# Mutating a nanobody against a DUF4391 domain-containing protein

The target is a DUF4391 domain-containing protein from Coriobacteriales, possibly a single domain of it.

Target sequence: MLGLPATTEVDRRLPKEAFYRHMEVDAATRRDLTGGVAAITVANSIKPVTTNIADGKTVHEILVLRIDPKGERVPERAVRLVSRATPNKAVIVDGGSGDIAICEEGRLLGARDVERLALNGFDLDMVWDSMLAQVALGEFDGHNVWARIDRREKIDGLRAEVSALDIKARKERQIVRKNELFAQMKKKQAELRRLEEE

Starting nanobody, numbered sequentially rather than by an antibody scheme: QVQLVETGGGLVQPGGSLRLSCTASGFSVRHYAIHWVRQAPGKGLEWLSGILGDDGTIFYADSVKGRFTISRDNAKNTLYLQMNSLQPDDTAVYFCAKSFLYYDPDTADYWGQGTQVTVSS

Computed backbone of the complex, before any changes:
């Protein structure tokens, strides 16, 4: 899957019960798994013996897990549960849409229409950082990946605030209040430009 | 190549104790979910206990809780199962297994050959 080497292929279906038998799982998450997920499959296992890539200090195996949804999309709670159930790292593929998700440090990172992930790095720590960059940023370089993800999220947040202020200002009928909303928007636009320039 | 090798099985009287060992090669036991599973004559696989990766969380099946203790020695790359208060129902082949997930025999990707434990007068 994802253009990964054939030596990493596993293609083994897992029972859904394996994801909650020995873990605390709230009722909503269990309902989303049982009602919203048709199948969970280990597509690939990325580790030293399957890739000839050196072991990491913290990353020792990366699993590619395909979740086949019953509906249009895999429920977010199911993605979070499946990620939490692996002892190492997991990349989640929605078997319906082909979208990719990584849940890491409580954050859900995703990419649409990604056909391939590169194994970029000399060890599995580097490979994982590159995968984070590929999924969250669309980039192969994993250097300082979390700082770059944080900056992207701040930029996206400011863009959303500017859009919301623009919409609210255009609907406002009182001229004084309308001008106040545009002034707030302009402040956010200036901050956004500063971050975009680095 | 990945291998798991169990040792320490044998014949024991009811109420007795045994310690099983599982030595891994080709990977470090510290970083993976490793489990003890048994198969009694004419029965399916029964999960007993597991240790999870680096966080070291331990789980037991209700049937062995309080009698069996799982542990690992990372320096020797070895998993242990201390079995106390053994009864004839504990007669089985005992396996260690590496799994993709926390636990389940259906998620295991590598198995040992097993070691026989027989509890009999």
């Amino acid at each position: 899957m994802l253009g990964l080497p054939a030596t990493t292929e596993v293609d083994r279906r897992l029972p859904k019960e394996a994801f909650y038998r020995h873990m605390e799982v709230d009722a909503a998450t269990r309902r989303d798994l049982t009602g919203g997920v048709a199948a969970i499959t280990v597509a690939n296992s990325i580790k030293p013996v399957t890739t000839n890539i050196a072991d990491g200090k913290t990353v020792h195996e990366i699993l590619v897990l395909r979740i086949d949804p019953k509906g249009e999309r895999v429920p977010e709670r199911a993605v979070r549960l499946v990620s939490r159930a692996t002892p190492n790292k997991a990349v989640i593929v929605d078997g319906g849409s082909g979208d990719i998700a990584i849940c890491e440090e409580g954050r859900l990172l995703g990419a649409r229409d990604v056909e391939r992930l590169a194994l970029n790095g000399f060890d599995l720590d580097m490979v994982w950082d590159s995968m984070l960059a590929q999924v969250a940023l669309g980039e192969f370089d994993g250097h300082n990946v979390w700082a770059r993800i944080d900056r992207r999220e701040k930029i996206d947040g400011l863009r959303a605030e500017v859009s919301a202020l623009d919409i609210k200002a255009r609907k406002e009928r009182q001229i004084v209040r309308k001008n106040e909303l545009f002034a707030q928007m302009k402040k956010k636009q200036a901050e956004l430009r500063r971050l975009e320039e680095e | 190549q990945v291998q798991l090798v169990e040792t320490g099985g044998g014949l024991v009287q009811p109420g007795g104790s045994l310690r099983l060992s599982c030595t891994a090669s080709g990977f470090s036991v510290r970083h993976y979910a490793i489990h003890w599973v048994r198969q009694a004559p004419g029965k399916g696989l029964e999960w007993l206990s597991g240790i999870l990766g680096d966080d070291g969380t331990i789980f037991y099946a209700d049937s062995v809780k309080g009698r069996f203790t799982i542990s690992r020695d990372n320096a020797k790359n070895t998993l242990y199962l201390q079995m106390n208060s053994l009864q004839p129902d504990d007669t089985a082949v005992y396996f260690c297994a590496k799994s993709f997930l926390y636990y389940d025999p259906d998620t295991a990707d590598y198995w040992g050959q097993g070691t026989q434990v027989t509890v009999s007068s």

All structures and effects on binding described here are computed predictions, not laboratory measurements.

## Step 1: glycine in place of Tyr102

What happens when position 102, in the binder's CDR3 loop, loses its side chain?

Glycine is predicted to diminish binding, and the starting design stays. The tyrosine rests against target Ala85, whereas the mutant cannot be placed reliably on the target. Lost surface or a floppier loop could be responsible.

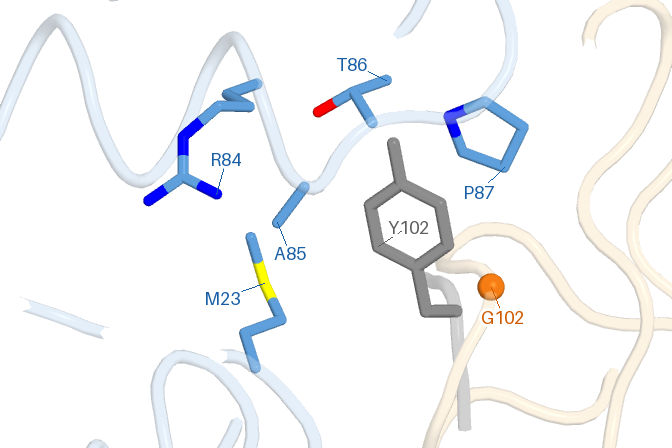
Glycine (orange) in place of Tyr102 (gray), with target residues including Met23, Ala85 and Pro87 in blue. In every panel, a dashed line is a polar contact in that particular model; the text follows the consensus of the predictions, so the two can differ.

## Step 2: arginine in place of Tyr102

How does a long, positive side chain fare at the same position?

Arginine is predicted to boost binding and is carried forward. It keeps the contact with target Ala85, adds one with Pro87 and hydrogen-bonds to the backbone of Arg84 and Pro87, while its own backbone bonds to that of Ala85. Arginine's reach and hydrogen-bond donors probably suit this exposed stretch of target backbone.

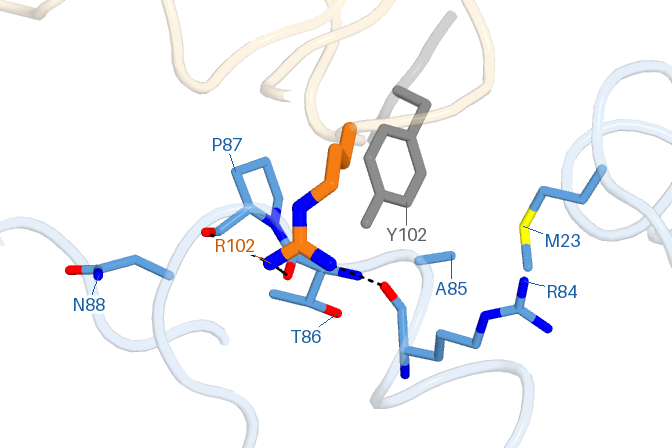
Arginine in place of Tyr102, with target Arg84, Ala85 and Pro87.

## Step 3: glutamate in place of His31, leucine in place of Phe100, alanine in place of Pro105

What comes of combining an acid in CDR1 with two nonpolar mutations in CDR3?

The combination is expected to help and becomes the best design so far. Binder Glu31 lies against target Pro87, which the histidine only grazes. Leu100 contacts target Leu14, whereas phenylalanine meets Arg12, Val42 and Leu63. Ala105 gives up proline's faint contact with target His22.

Binder Tyr32 also gains hydrogen bonds to target Asn88, and the backbone of binder Gln1 gains one to target Asp55. No single mutation can take the credit.

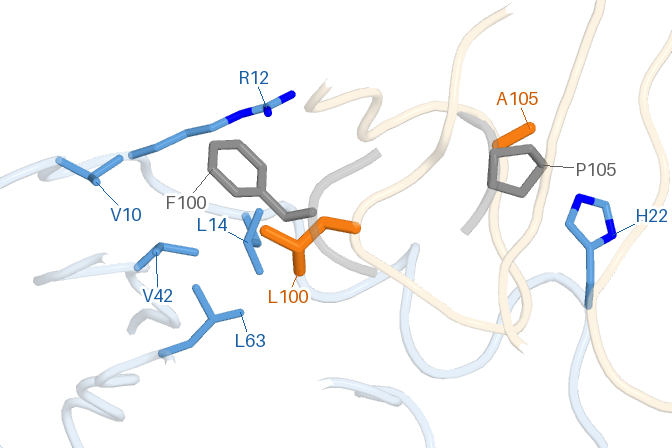
Leucine in place of Phe100 and alanine in place of Pro105, with target Leu14, His22, Val42 and Leu63.

## Step 4: glycine in place of Glu31

Does the new CDR1 side chain matter?

Removing it is predicted to be very damaging, so Glu31 stays. Glycine hardly reaches target Pro87, and neighboring binder Tyr32 loses its hydrogen bonds to target Asn88. A side chain here may both cover the proline and steady CDR1.

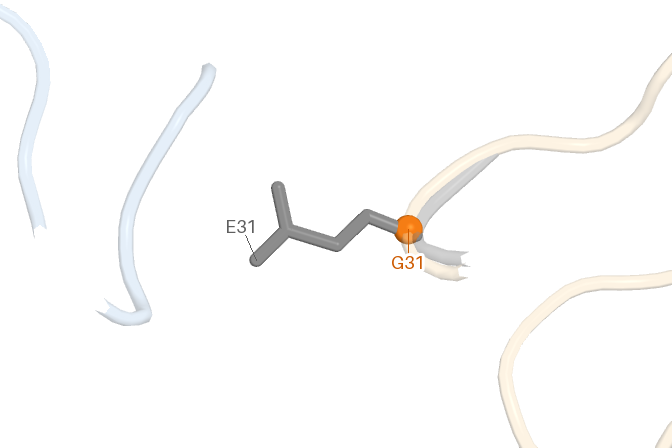
Glycine in place of Glu31, with the old binder overlaid on the new pose.

## Step 5: glutamate in place of Asp55, serine in place of Thr57, glutamate in place of Asp106

What do three conservative mutations do together?

They are predicted to be tolerated, with binding about unchanged, and are not kept. Binder positions 55 and 57, in CDR2, make no lasting target contact before or after. Either acid at 106 forms a salt bridge with target Arg21, so that pairing is preserved.

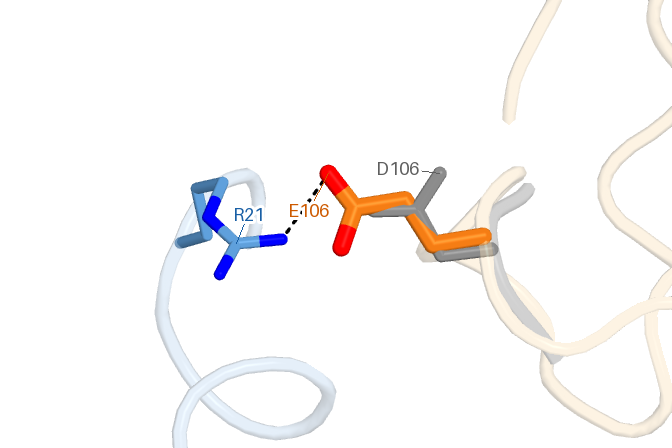
Glutamate in place of Asp106, with target Arg21.

## Step 6: valine in place of Leu52

What is the effect of a shorter hydrophobic side chain in CDR2?

The valine design is predicted to bind far worse and is dropped. Leucine leans on target His22, while valine has no stable contact. Binder Tyr103 picks up His22, but hydrogen bonds disappear elsewhere, including that from binder Tyr32 to the backbone of target Asn88. Valine branches close to the backbone, which might disturb the loop.

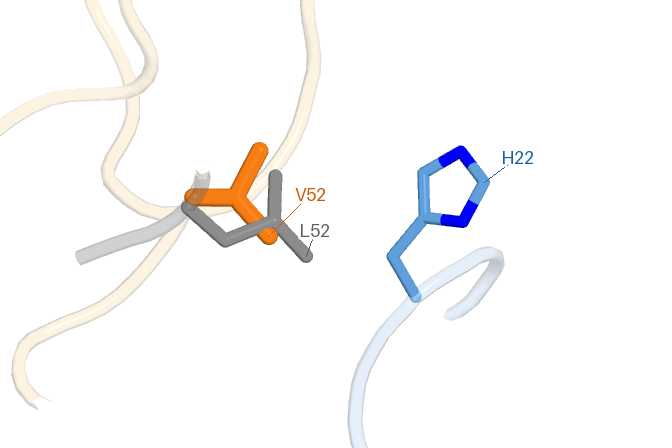
Valine in place of Leu52, with target His22.

## Step 7: glycine in place of Asp54, serine in place of Thr57, glutamate in place of Asp106

How do two mutations from step 5 fare alongside a CDR2 glycine?

This set is expected to hurt and is discarded. Binder Glu106 keeps the salt bridge to target Arg21 and adds a hydrogen bond to His22, but binder Tyr32 loses part of its hold on target Asn88. Positions 54 and 57 still lack steady contacts. Comparison with step 5 suggests an indirect effect of the glycine without isolating it.

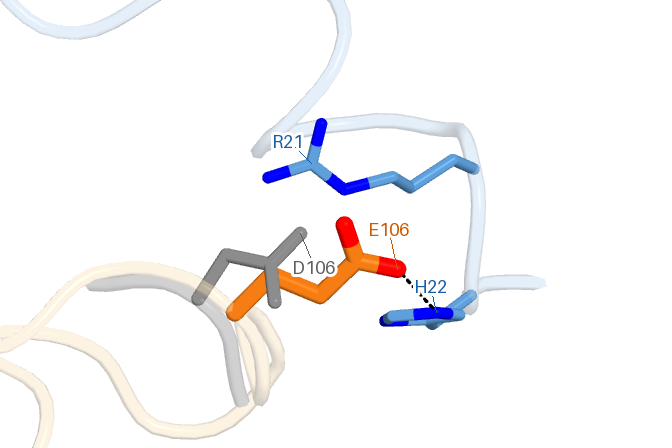
Glutamate in place of Asp106, with target Arg21 and His22.

## Step 8: glutamate in place of Leu100

Can this CDR3 position take a charge?

Glutamate is predicted to diminish binding sharply, so leucine remains. Leucine touches target Leu14, while the mutant has no dependable bound arrangement. Both leucine and phenylalanine find hydrophobic partners here, suggesting that a carboxylate would shed its water with little in return.

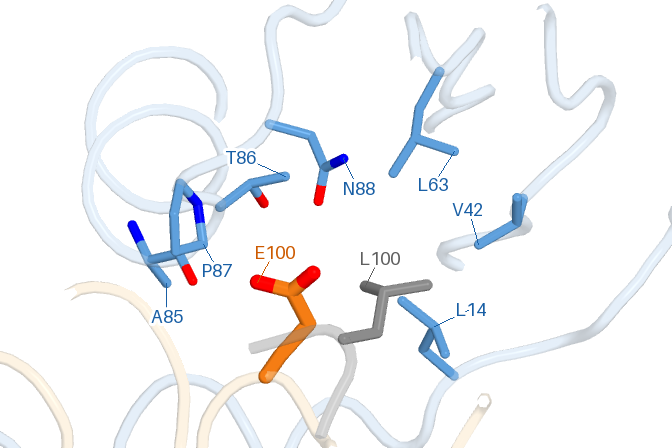
Glutamate in place of Leu100, overlaid on the earlier pose, with target Leu14, Val42 and Leu63.

## Step 9: serine in place of Phe59, threonine in place of Leu101, leucine in place of Asp104

What if two hydrophobic residues turn polar and an acid turns hydrophobic?

The result is predicted to bind far worse and is set aside. Beforehand, Phe59 in CDR2 contacts target His22, and in CDR3 Leu101 covers target Ala18 and Phe19 while Asp104 pairs with target Arg21. Afterward, no trustworthy complex emerges. Each mutation removes chemistry that seems matched to its partner, so blame cannot be divided.

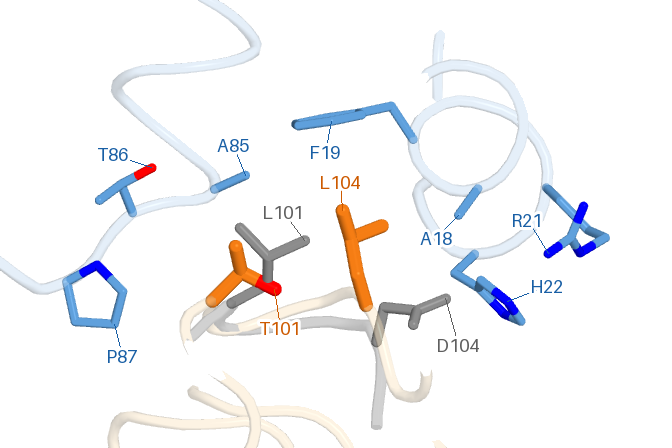
Threonine in place of Leu101 and leucine in place of Asp104, with target Ala18, Phe19 and Arg21.

## Step 10: asparagine in place of Asp104

What happens when binder position 104 keeps its shape but becomes neutral?

The mutation is expected to hurt, and aspartate is retained. Both residues sit against target Ala18, but only aspartate forms the salt bridge with Arg21. Their similar size points to charge as the useful feature.

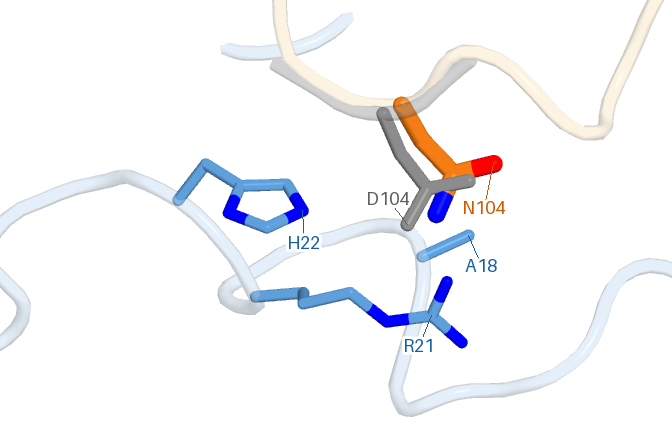
Asparagine in place of Asp104, with target Ala18, Arg21 and His22.

## Step 11: lysine in place of Tyr32

How does a flexible cation compare with an aromatic ring in CDR1?

Lysine is predicted to be highly damaging and is not adopted. Tyrosine lies against target Pro87 and Asn88 and hydrogen-bonds to the latter's side chain and backbone. With lysine, the binder's placement is uncertain, plausibly because it lacks that combination of flat surface and fixed bonding geometry.

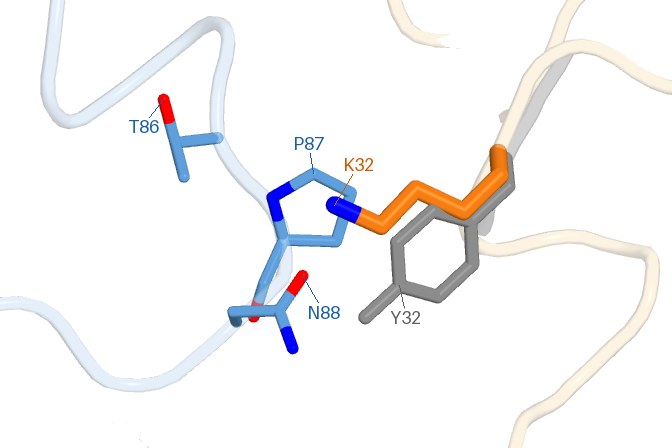
Lysine in place of Tyr32, overlaid on the earlier pose, with target Thr86, Pro87 and Asn88.

## Step 12: asparagine in place of Lys98

What does a shorter, neutral residue do at the base of CDR3?

It is predicted to diminish binding greatly, so Lys98 stays. The lysine only brushes target Asn88, yet the mutant yields no convincing complex. Direct contacts do not explain this, though lysine may support the loop's shape.

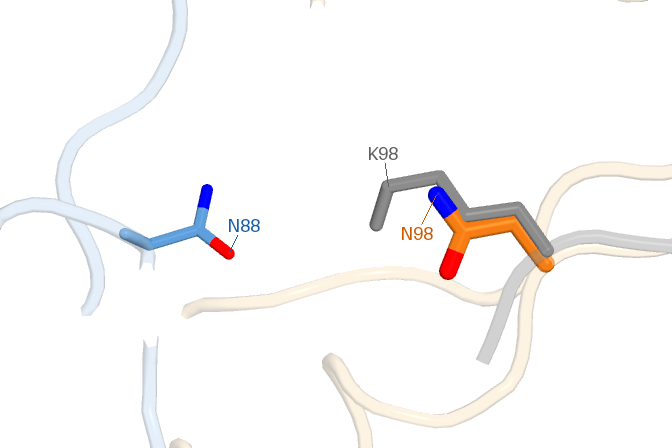
Asparagine in place of Lys98, overlaid on the earlier pose, with target Asn88.

## Step 13: tyrosine in place of Arg102

How does the original residue perform now that its surroundings have changed?

The reversion is predicted to bind far worse, and arginine stays. Binder Arg102 bonds to the backbone of target Arg84 and Ala85 and rests on Ala85 and Pro87, whereas the tyrosine version cannot be positioned with confidence. This agrees with step 2 and suggests that the interface now leans heavily on arginine.

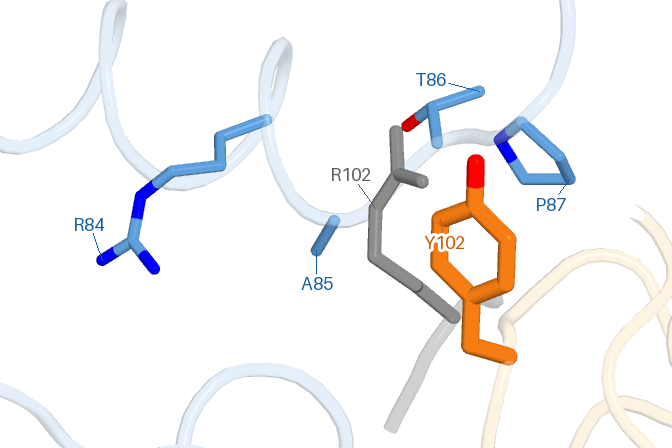
Tyrosine in place of Arg102, with target Arg84, Ala85 and Pro87.

## Step 14: phenylalanine in place of Val29, serine in place of Thr57, glutamate in place of Asp106

What happens when the mutations at 57 and 106 accompany a larger CDR1 residue?

The trio is predicted to be advantageous and becomes the best design so far. Positions 29 and 57 have no persistent target contact in either form, and Glu106 preserves the salt bridge to target Arg21. Binder Leu101 even loses its contact with target Ala18, so the contacts do not account for the gain.

Since the other two mutations bring no improvement in steps 5 and 7, Phe29 may be acting within the binder, perhaps by bracing CDR1. It is never tested alone.

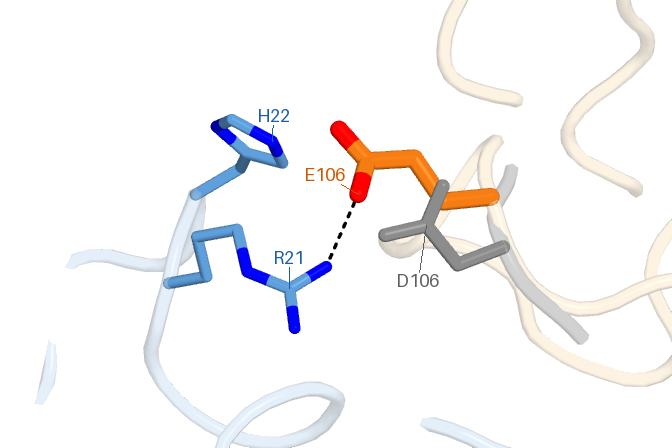
Glutamate in place of Asp106, with target Arg21 and His22.

## Step 15: threonine in place of Ser28

Does an extra methyl group in CDR1 make a difference?

Predicted binding is about the same, and serine stays. Neither residue engages the target steadily, which may explain the tolerance. New contacts from binder Leu100 to target Leu63 and binder Thr107 to target Pro15 bring no evident benefit.

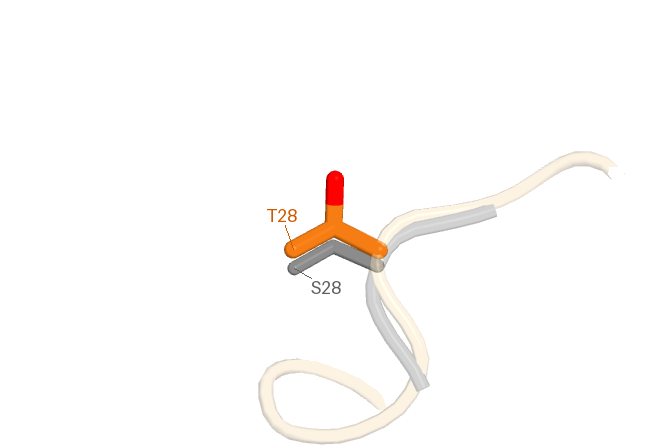
Threonine in place of the binder's Ser28.

## Step 16: serine in place of Leu52

How does a small polar residue fare at this CDR2 position?

Serine is predicted to boost binding and is kept. It only skims target His22, against which leucine rests, but the backbone of binder Ala105 now hydrogen-bonds to that histidine. Binder Leu100 gains contact with target Leu63, and binder Leu101 regains target Ala18.

Serine may leave CDR3 room to settle. Lost contact with His22 is therefore unlikely to explain valine's result alone. Branching or polarity may matter, although the two mutations are made in different backgrounds.

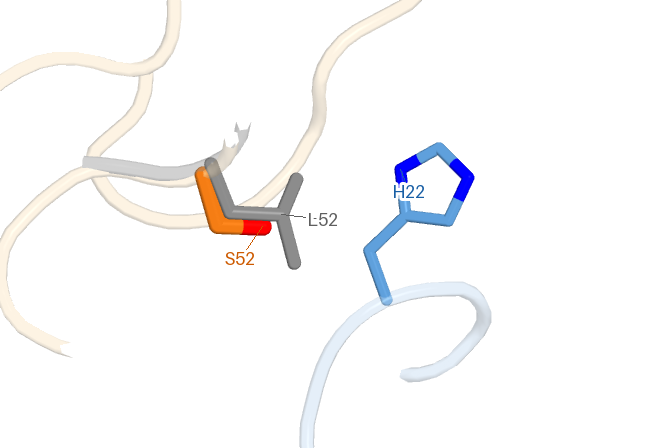
Serine in place of Leu52, with target His22.

## The final design and what the target wants

The design from step 16 is the best overall and is predicted to bind far better than the start. It carries Phe29, Glu31, Ser52, Ser57, Leu100, Arg102, Ala105 and Glu106.

Final sequence: QVQLVETGGGLVQPGGSLRLSCTASGFSFREYAIHWVRQAPGKGLEWLSGISGDDGSIFYADSVKGRFTISRDNAKNTLYLQMNSLQPDDTAVYFCAKSLLRYDAETADYWGQGTQVTVSS

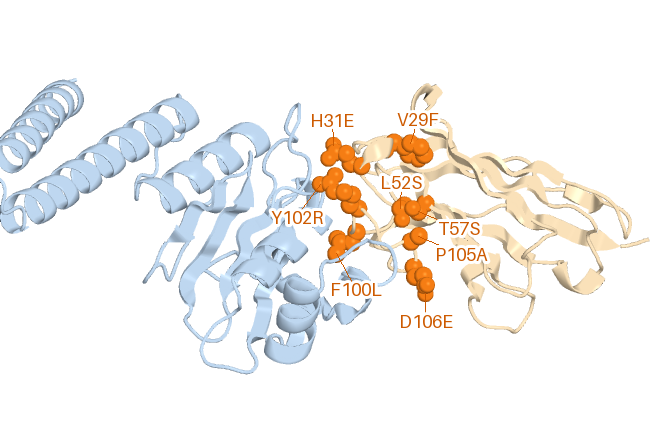
The final complex, with the target pale blue, the binder pale orange and side chains that differ from the start as orange spheres.

The predictions favor a CDR3 with hydrophobic residues at 100 and 101, covering target Leu14, Leu63, Ala18 and Phe19. Beside them, they favor arginine at 102 for the target backbone around Arg84 and Ala85, and acids at 104 and 106 facing target Arg21. Binder Tyr103 adds aromatic contact with target Met23 and Ala85.

In CDR1, the favored pair is Glu31 and Tyr32, against target Pro87 and Asn88. In CDR2, Phe59 covers target His22, and serine is the preferred residue of those tried at 52.

The predictions argue against glycine at 31 or 102, tyrosine at 102, lysine at 32, valine at 52, an acid at 100 and loss of the charge at 104. They also favor keeping Lys98, a reminder that a residue with little direct contact can still matter.